The target is uL6, a protein of the large ribosomal subunit, here from Caldisericota. The site combines strands and loops, with exposed backbone, a few nonpolar side chains and several charged ones. The binder is a 125-residue nanobody.

Target sequence: MSRIGKMPIPIPQGVTVNILDGNVVEVKGPKGALKKEFHPEMKIEIVDNAIVVKRNSDKPFYKALHGTTRALLNNMVVGVTKGFSKRLIINEKTYKGEVKGRKVQFELGYSHPILMDIPEGLNVTIEGQVITVSGIDKEAVGAFAQKIRHLRKVDPYKVKGIIYEGEKIRRKAGKTVASGK

Starting nanobody: DVQLVESGGGLVQPGGSLRLSCAASGFTFSTYNMGWFRQAPGKEREFIGAIDGSPGSTYYADSEQGRFTISRDNSKNTLYLQMNSLRPEDTAVYYCAKGGSGGTVYFGVPAYGYWGQGTLVTVSS

Predicted complex (target, then binder):
């Protein structure tokens, strides 16, 4: 029987995993606890101190769901132990951001500043032009980071805006954007 | 506005018991995870435990030794901390904090955005 994901998820020291009614998995670790409900066709078990995901079908939908379920469970374990973070770059010297309590304010060349609420469970820090979004829920971290990035997306002619750290951009230093101001 | 008001603190002898309350307003209490923290003099605020909004599962710090019990009464918008077998080292200001909604419960101070003013518990012989 080899329909299980070939990569069991080891349960680190300090992490507790409980499988609850309704295919709900609770993962508790040093940083907190996460509960998520998974598709009932995905059988989740704890074997030899590891999380194992099984599927009953080789149909493409169930193979994709199996991989997603394993990835989400792994993210829960990583989240409650190490946490997640996403770094963004304000790619323009005249733009800035500032954390103000549970809000973050951005000045991005619009006529007024933009004020965003920081979702509970997330932290935002800004050091110079670098924005760090962190938390234990990878999806929440990613979603808020994406909202920040979309405040000022990169101009196709002039690379001014907010980008993910390490994101490739199609500009050169000193480039003048033909359509920009 | 979110408001959290702790009460029930006071002076208690070692070995005694005390029940703290946290009255919540300004949000749908029953859907949110809630936490208890404390801050001893000269120390950083530390996590005691938390309770989720549904089904009301409790989580306690690893250092907690089974003396404290967290509960909630959603009909009264009130969070509780029952403390038994109190020791002098439990002397601290006790805070309740509002977490997020859903299945994520946070154990760290930075994850909580709303706090009460605190209630002082002094355990002294």
């Amino acid at each position: 029987m080899s329909r299980i994901g070939k990569m069991p998820i080891p349960i680190p020291q300090g992490v507790t995993v409980n499988i609850l009614d309704g295919n709900v998995v609770e993962v508790k670790g040093p940083k907190g606890a996460l509960k998520k409900e998974f598709h009932p066709e995905m059988k989740i078990e704890i074997v030899d101190n590891a999380i194992v995901v099984k599927r009953n079908s080789d149909k493409p939908f169930y193979k994709a769901l199996h991989g997603t379920t394993r990835a989400l469970l792994n993210n829960m374990v990583v989240g409650v132990t190490k946490g997640f973070s996403k770094r963004l770059i304000i790619n323009e010297k005249t733009y800035k951001g500032e954390v103000k309590g549970r809000k973050v304010q951005f000045e991005l060349g619009y006529s007024h500043p933009i004020l965003m609420d920081i979702p509970e469970g997330l932290n935002v820090t800004i050091e110079g032009q670098v924005i760090t979004v962190s938390g234990i829920d990878k999806e929440a971290v990613g979603a808020f980071a994406q909202k920040i990035r979309h405040l000022r997306k990169v101009d196709p002619y002039k690379v001014k805006g907010i980008i993910y750290e390490g994101e490739k951009i199609r500009r050169k230093a000193g480039k003048t954007v033909a359509s920009g101001k | 506005d979110v408001q959290l008001v702790e009460s029930g603190g006071g002076l208690v002898q070692p070995g005694g018991s005390l029940r703290l309350s946290c009255a919540a307003s300004g949000f749908t209490f029953s859907t949110y995870n809630m936490g208890w923290f404390r801050q001893a003099p000269g120390k950083e605020r530390e996590f005691i435990g938390a309770i989720d909004g549904s089904p009301g599962s409790t989580y306690y710090a690893d250092s907690e030794q089974g003396r404290f019990t967290i509960s909630r009464d959603n009909s009264k918008n009130t969070l509780y901390l029952q403390m038994n077998s109190l020791r002098p080292e439990d002397t601290a200001v006790y805070y309740c904090a509002k977490g997020g909604s859903g299945g994520t419960v946070y154990f760290g101070v930075p994850a909580y955005g709303y706090w009460g003013q605190g209630t002082l518990v002094t355990v002294s012989s």

Every structure and outcome here reflects how a prediction model saw the interface, and none was measured in a lab. Numbering runs sequentially along each chain, without an antibody scheme.

At the start, the binder's CDR2 loop met target K35 and E26. Its CDR3 loop paired backbone to backbone with target K31, A33 and K35, and also reached E120, G121 and I136. Each round was compared with the reference, the best design up to that point.

## Round 1: G103D and Y106H

Two CDR3 edits, G103D and Y106H, gave a predicted loss. G103 had hydrogen-bonded to the backbone of target K35, while Y106 had rested against target G121 and I136. The variant could not be placed reliably, so its contacts offer no explanation.

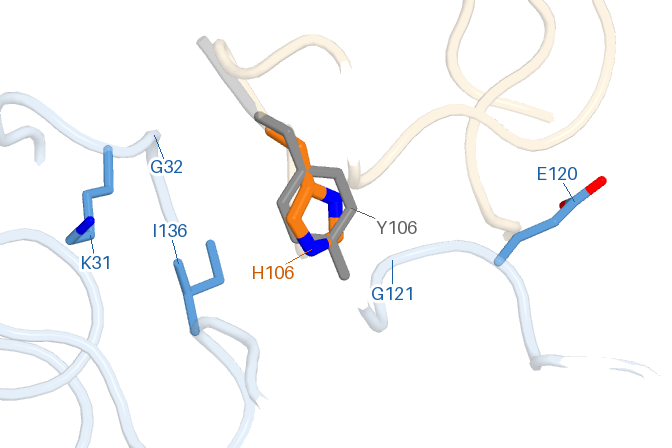
Y106H with target K31, G32, E120, G121 and I136, showing the old side chain in gray, the new one in orange and target residues in blue. The close-ups each come from a single predicted structure, whose polar contacts are dashed; the text goes by what most predictions agree on, which may be fewer bonds.

## Round 2: P55W, G99H and P110Q

P55W in CDR2, with G99H and P110Q in CDR3, brought a predicted gain. Where P55 had only grazed target K35, tryptophan lay against it, plausibly because a broad ring suits lysine's hydrocarbon stem. Q110 replaced a marginal contact with a backbone hydrogen bond to target R102 and packing against N123. H99, like the glycine before it, hardly reached target E120.

Elsewhere, binder Y59 gained contact with target K28, and the backbone of binder G100 bonded to target E120. No single edit could take the credit, and all three entered the reference.

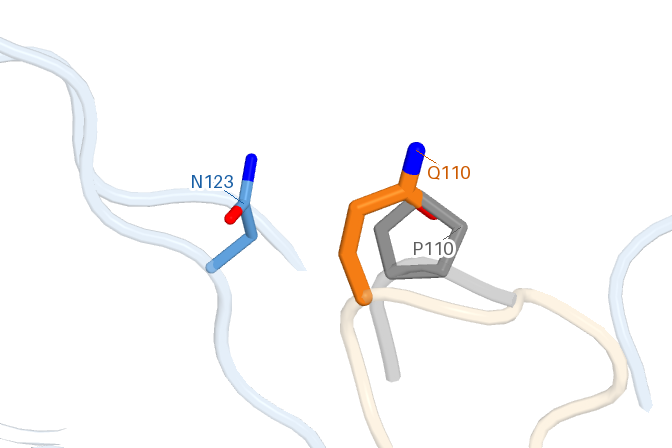
P110Q beside target N123.

## Round 3: W55D and G100S

Pairing W55D with G100S produced a large predicted loss. W55 had covered target K35, and the G100 backbone in CDR3 had bonded to target E120. Losing the ring or glycine's flexibility might matter, but no dependable pose emerged to show which.

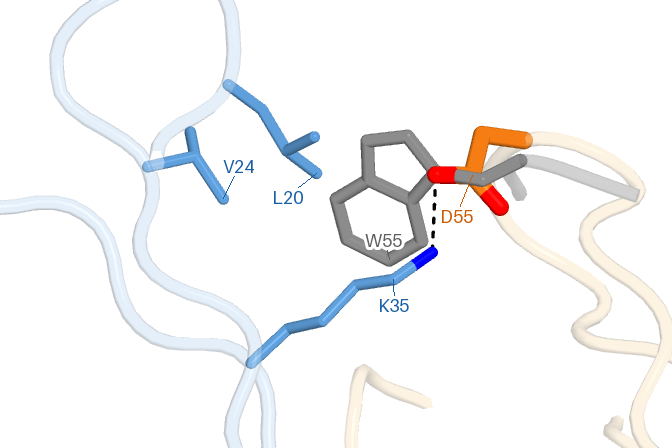
W55D with target L20, V24 and K35.

## Round 4: D52W and G103Y

With D52W in CDR2 and G103Y in CDR3, the predicted loss was large. Both original residues had held target K35, D52 through a salt bridge and G103 through its backbone. Tryptophan cannot replace that charge pairing, and two new rings may have crowded the spot, though their placement was uncertain.

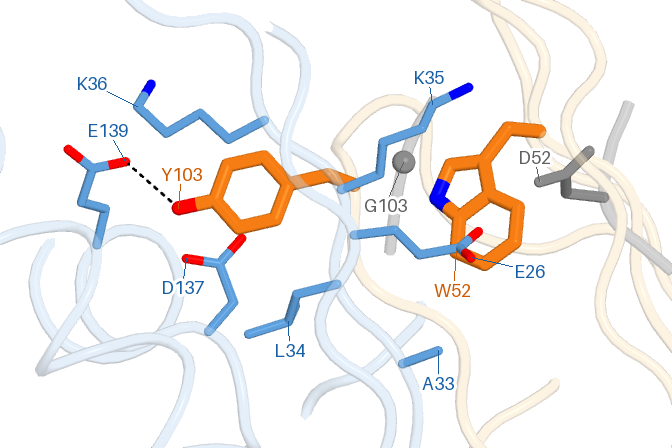
G103Y and D52W among target E26, A33, L34, K35, K36, D137 and E139.

## Round 5: W55D

W55D alone caused a large predicted loss. Swapping the ring that lay on target K35 for a short, acidic side chain left no convincing complex. This edit would have been enough to account for round 3.

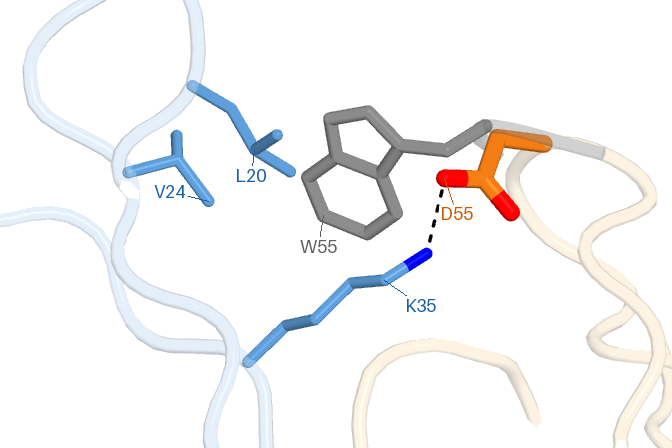
The single edit W55D near target L20, V24 and K35.

## Round 6: Y59Q, H99K and V105M

Y59Q, H99K and V105M together led to a steep predicted loss. In CDR2, Y59 had hydrogen-bonded to target E26 and K35 while pressing against E26, K28 and A33. In CDR3, H99 was peripheral and V105 paired with the backbone of target A33. Losing tyrosine's flat surface is a plausible cause, but the new contacts were unresolved and the edits cannot be separated.

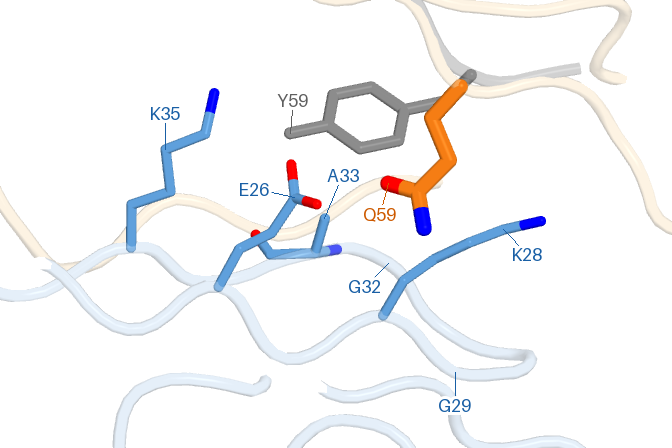
Y59Q, overlaid on the reference pose, with target E26, K28, A33 and K35.

## Round 7: S57K and F107I

Combining S57K with F107I meant a large predicted loss, with no trustworthy arrangement of the chains. S57 had hydrogen-bonded to target K35, so a lysine there may have met charge repulsion. F107 had covered target K31 and G32, a turn that may suit a flat ring better than branched isoleucine.

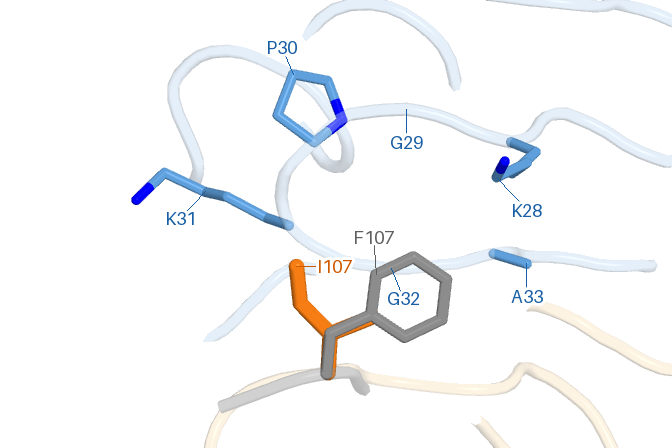
F107I, laid onto the reference pose, beside target K28 through A33.

## Round 8: Y59E and G103Y

Y59E and G103Y came out as a large predicted loss. The first put a negative charge where tyrosine had bonded to acidic target E26. The second added bulk where glycine had paired with the backbone of target K35. Repulsion and crowding are reasonable guesses, but the variant's position remained unclear.

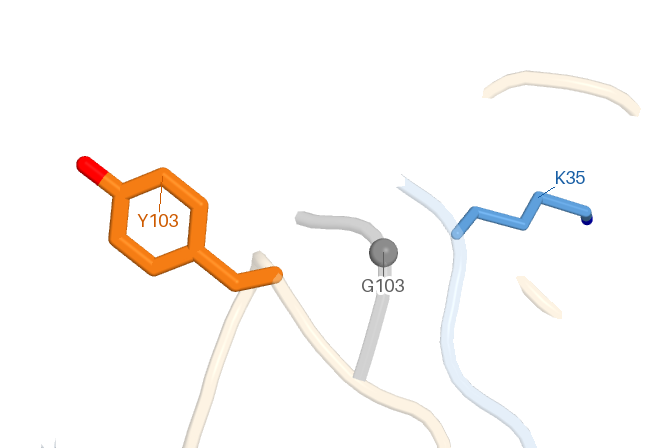
G103Y, superimposed on the reference pose, next to target K35.

## Round 9: W55D, G108W and Q110G

For W55D, G108W and Q110G, the result was a heavy predicted loss and no settled pose. The edits removed side chains that had leaned on target K35 and N123, and enlarged a CDR3 glycine that had skimmed target K31. Since W55D was so costly alone, this says little about the other two.

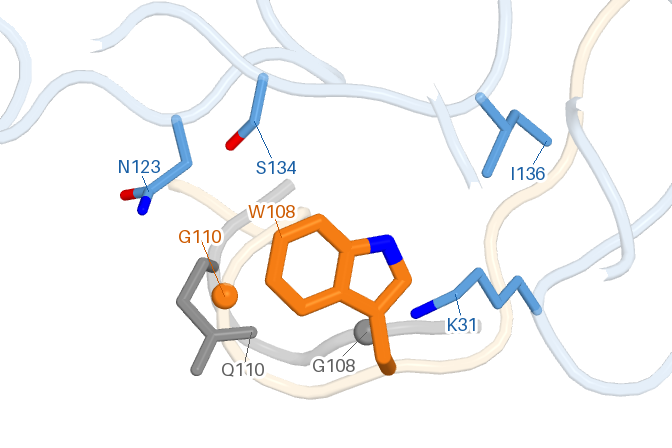
Q110G and G108W with target K31, N123, S134 and I136.

## Round 10: G113E

A single CDR3 edit, G113E, yielded a large predicted loss. G113 had only brushed target R102. Glutamate might seem a natural partner for that arginine, yet no reliable complex appeared. The contacts do not explain this, though the loop may need glycine's small size or flexibility.

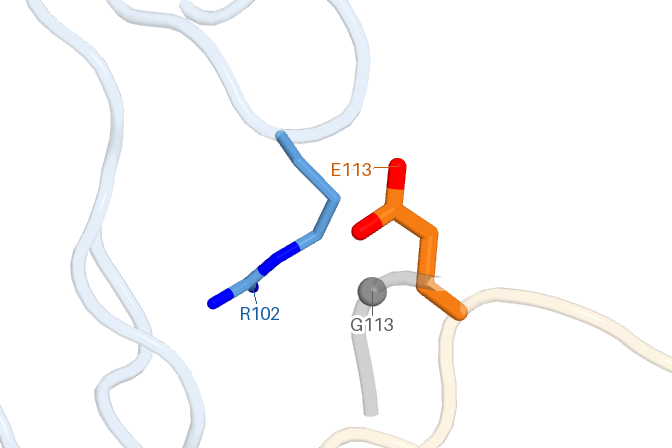
G113E beside target R102.

## Round 11: W55D and F107A

W55D joined by F107A registered a large predicted loss, leaving the binder's placement in doubt. Two rings were removed, one from target K35 and the other from target K31 and G32. Any cost of the alanine was masked by W55D.

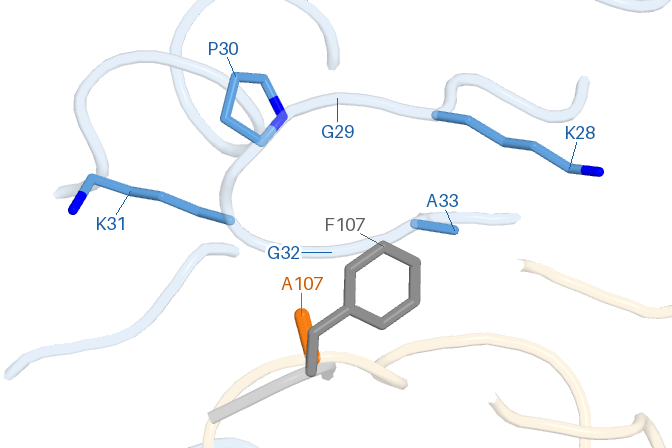
F107A alongside target K28 through A33.

## Round 12: V105I, F107Y and A111S

The CDR3 edits V105I, F107Y and A111S left the prediction essentially unchanged. I105 kept the backbone bond to target A33, and S111 still sat against target G121. Y107 preserved phenylalanine's contacts and added target P30, while binder Y106 picked up target K31. These conservative swaps seemed tolerated as a set, but were not carried forward.

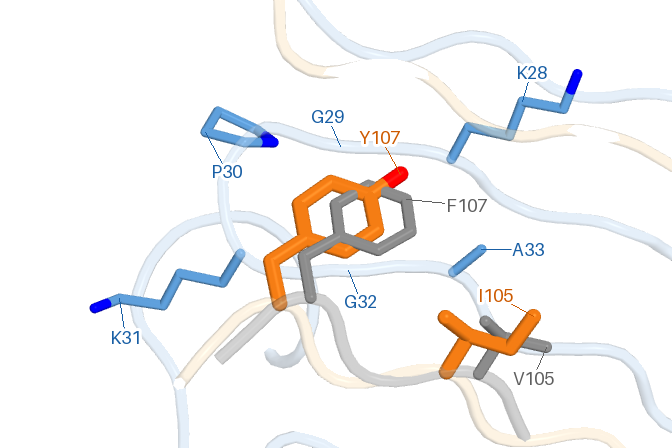
F107Y and V105I with target K28 through A33.

## Round 13: W55D, Q110P and G113D

Making W55D, Q110P and G113D at once gave a large predicted loss. The old residues had met target K35, N123 and R102, and the new ones could not be located with confidence. Proline at 110 had been compatible with the starting interface, so W55D, and perhaps a second acidic replacement for G113, are likelier causes.

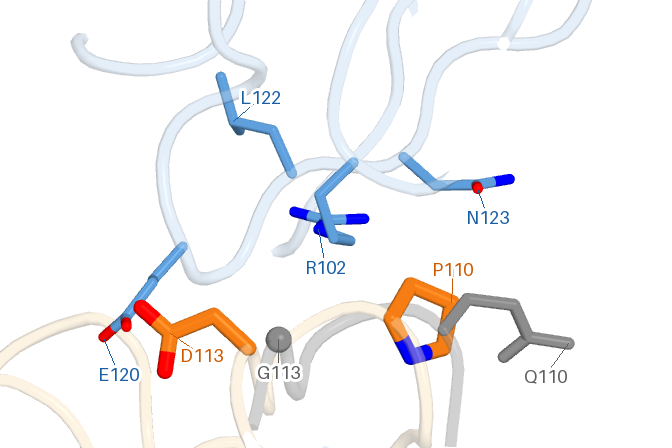
Q110P and G113D, placed on the reference pose, with target R102, E120, L122 and N123.

## Round 14: H99G

H99G, a return to the starting residue, delivered a predicted gain and became the reference. Neither residue did more than graze the target near E120. That glutamate changed partners, losing binder K98 and G100 and gaining a bond from the backbone of binder G113. The trade does not clearly explain the gain, but the result suggests that round 2 owed its benefit to P55W, P110Q or both.

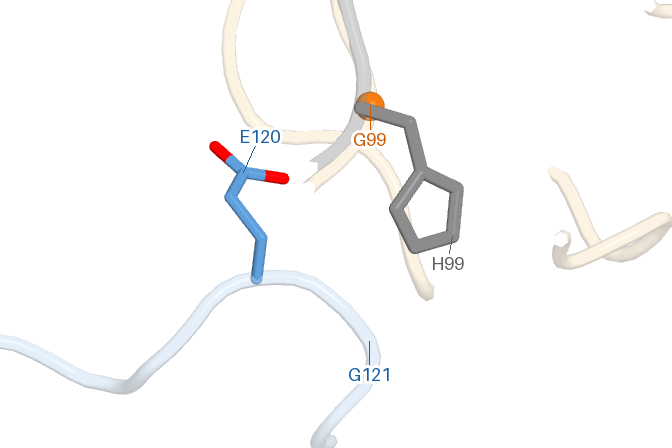
H99G near target E120 and G121.

## Round 15: V105I

On its own, V105I was a predicted loss. The backbone bond to target A33 survived, while the one from binder G113 to target E120 disappeared. The extra methyl group may have nudged CDR3. Any such effect seems to depend on context, since round 12 included this edit at no net cost.

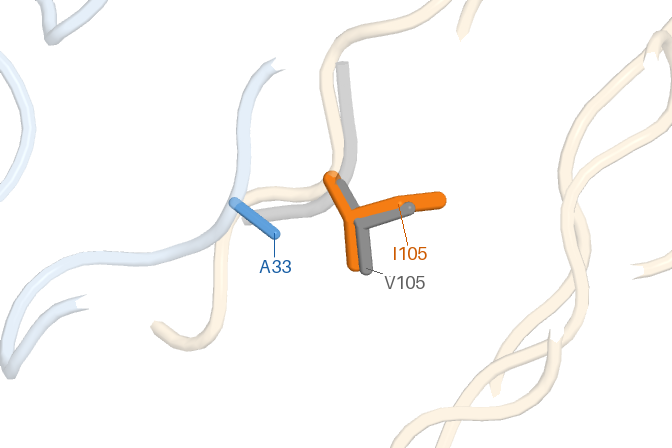
V105I next to target A33.

## Round 16: W55D

Repeated on the updated reference, W55D again showed a large predicted loss. This time the contacts could be read, and D55 formed a salt bridge with target K35. Target E120 also switched from binder G113 back to K98 and G100. Because binder D52 already offered that lysine a negative charge, a second acid was probably worth less than tryptophan's broad packing surface.

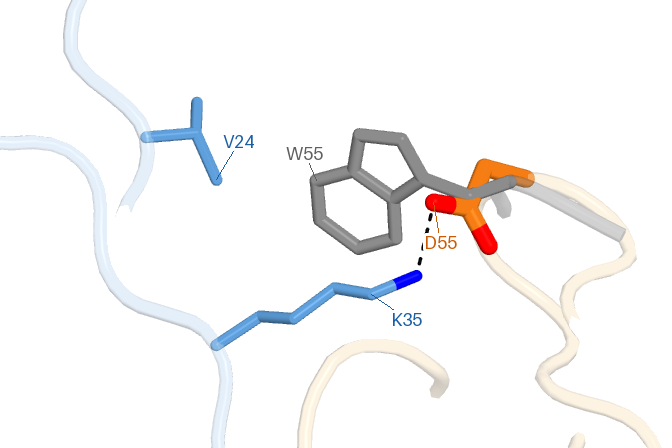
W55D with target V24 and K35.

## Round 17: T104I and A111G

T104I and A111G, both in CDR3, earned a predicted gain and were kept. Isoleucine retained threonine's contacts with target L34 and I136 and extended to D137, and its nonpolar side chain plausibly suits the first two better. G111 gave up alanine's backbone bond and most of its contact with target G121.

Binder Y106 now bonded to that glycine's backbone and lay against target G135. Binder K98 regained its salt bridge to target E120 as binder G113 let go. Either edit, or both, could be responsible.

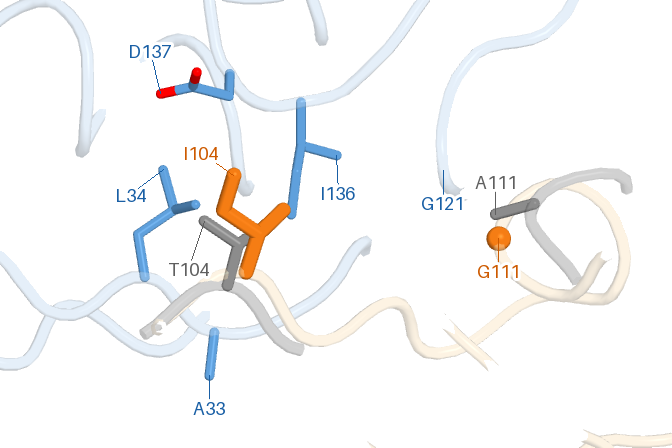
T104I and A111G with target A33, L34, G121, I136 and D137.

## What this target wants

The best design came from round 17. It carried P55W, T104I, P110Q and A111G, a large predicted gain over the start, and its interface was modelled with confidence.

Final nanobody: DVQLVESGGGLVQPGGSLRLSCAASGFTFSTYNMGWFRQAPGKEREFIGAIDGSWGSTYYADSEQGRFTISRDNSKNTLYLQMNSLRPEDTAVYYCAKGGSGGIVYFGVQGYGYWGQGTLVTVSS

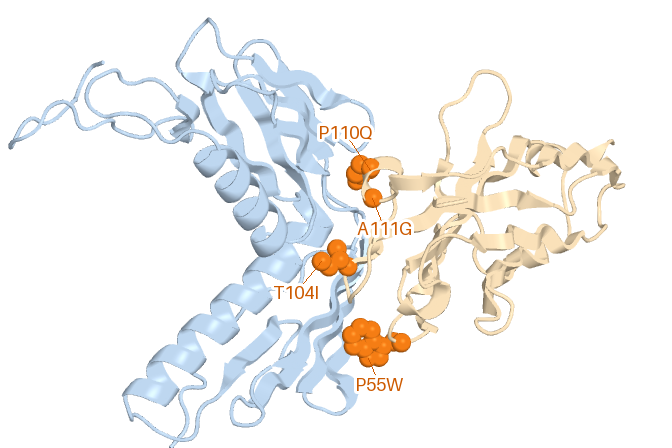
The whole final complex, with the target in pale blue, the binder in pale orange and side chains that differ from the start as orange spheres.

In CDR2, the predictions favor surrounding target K35 with an acid at binder position 52, a small hydrogen-bonding residue at 57 and a large aromatic at 55, which also reaches target V24. Tyrosine at 59 covers target E26, K28 and A33. Of these, only position 55 was edited in isolation.

In CDR3, they favor keeping the backbone pairing through G103, V105 and an aromatic at 107. A nonpolar residue at 104 and tyrosine at 106 cover the patch around target I136, while lysine at 98 meets target E120. Glutamine at 110 and glycine at 111 belong to the favored combination, though neither was tested alone.

The predictions argue against aspartate at binder position 55, histidine at 99, glutamate at 113 and isoleucine alone at 105, and more tentatively against enlarging G103. A nearby positive charge on this target was not reason enough to add an acid to the binder.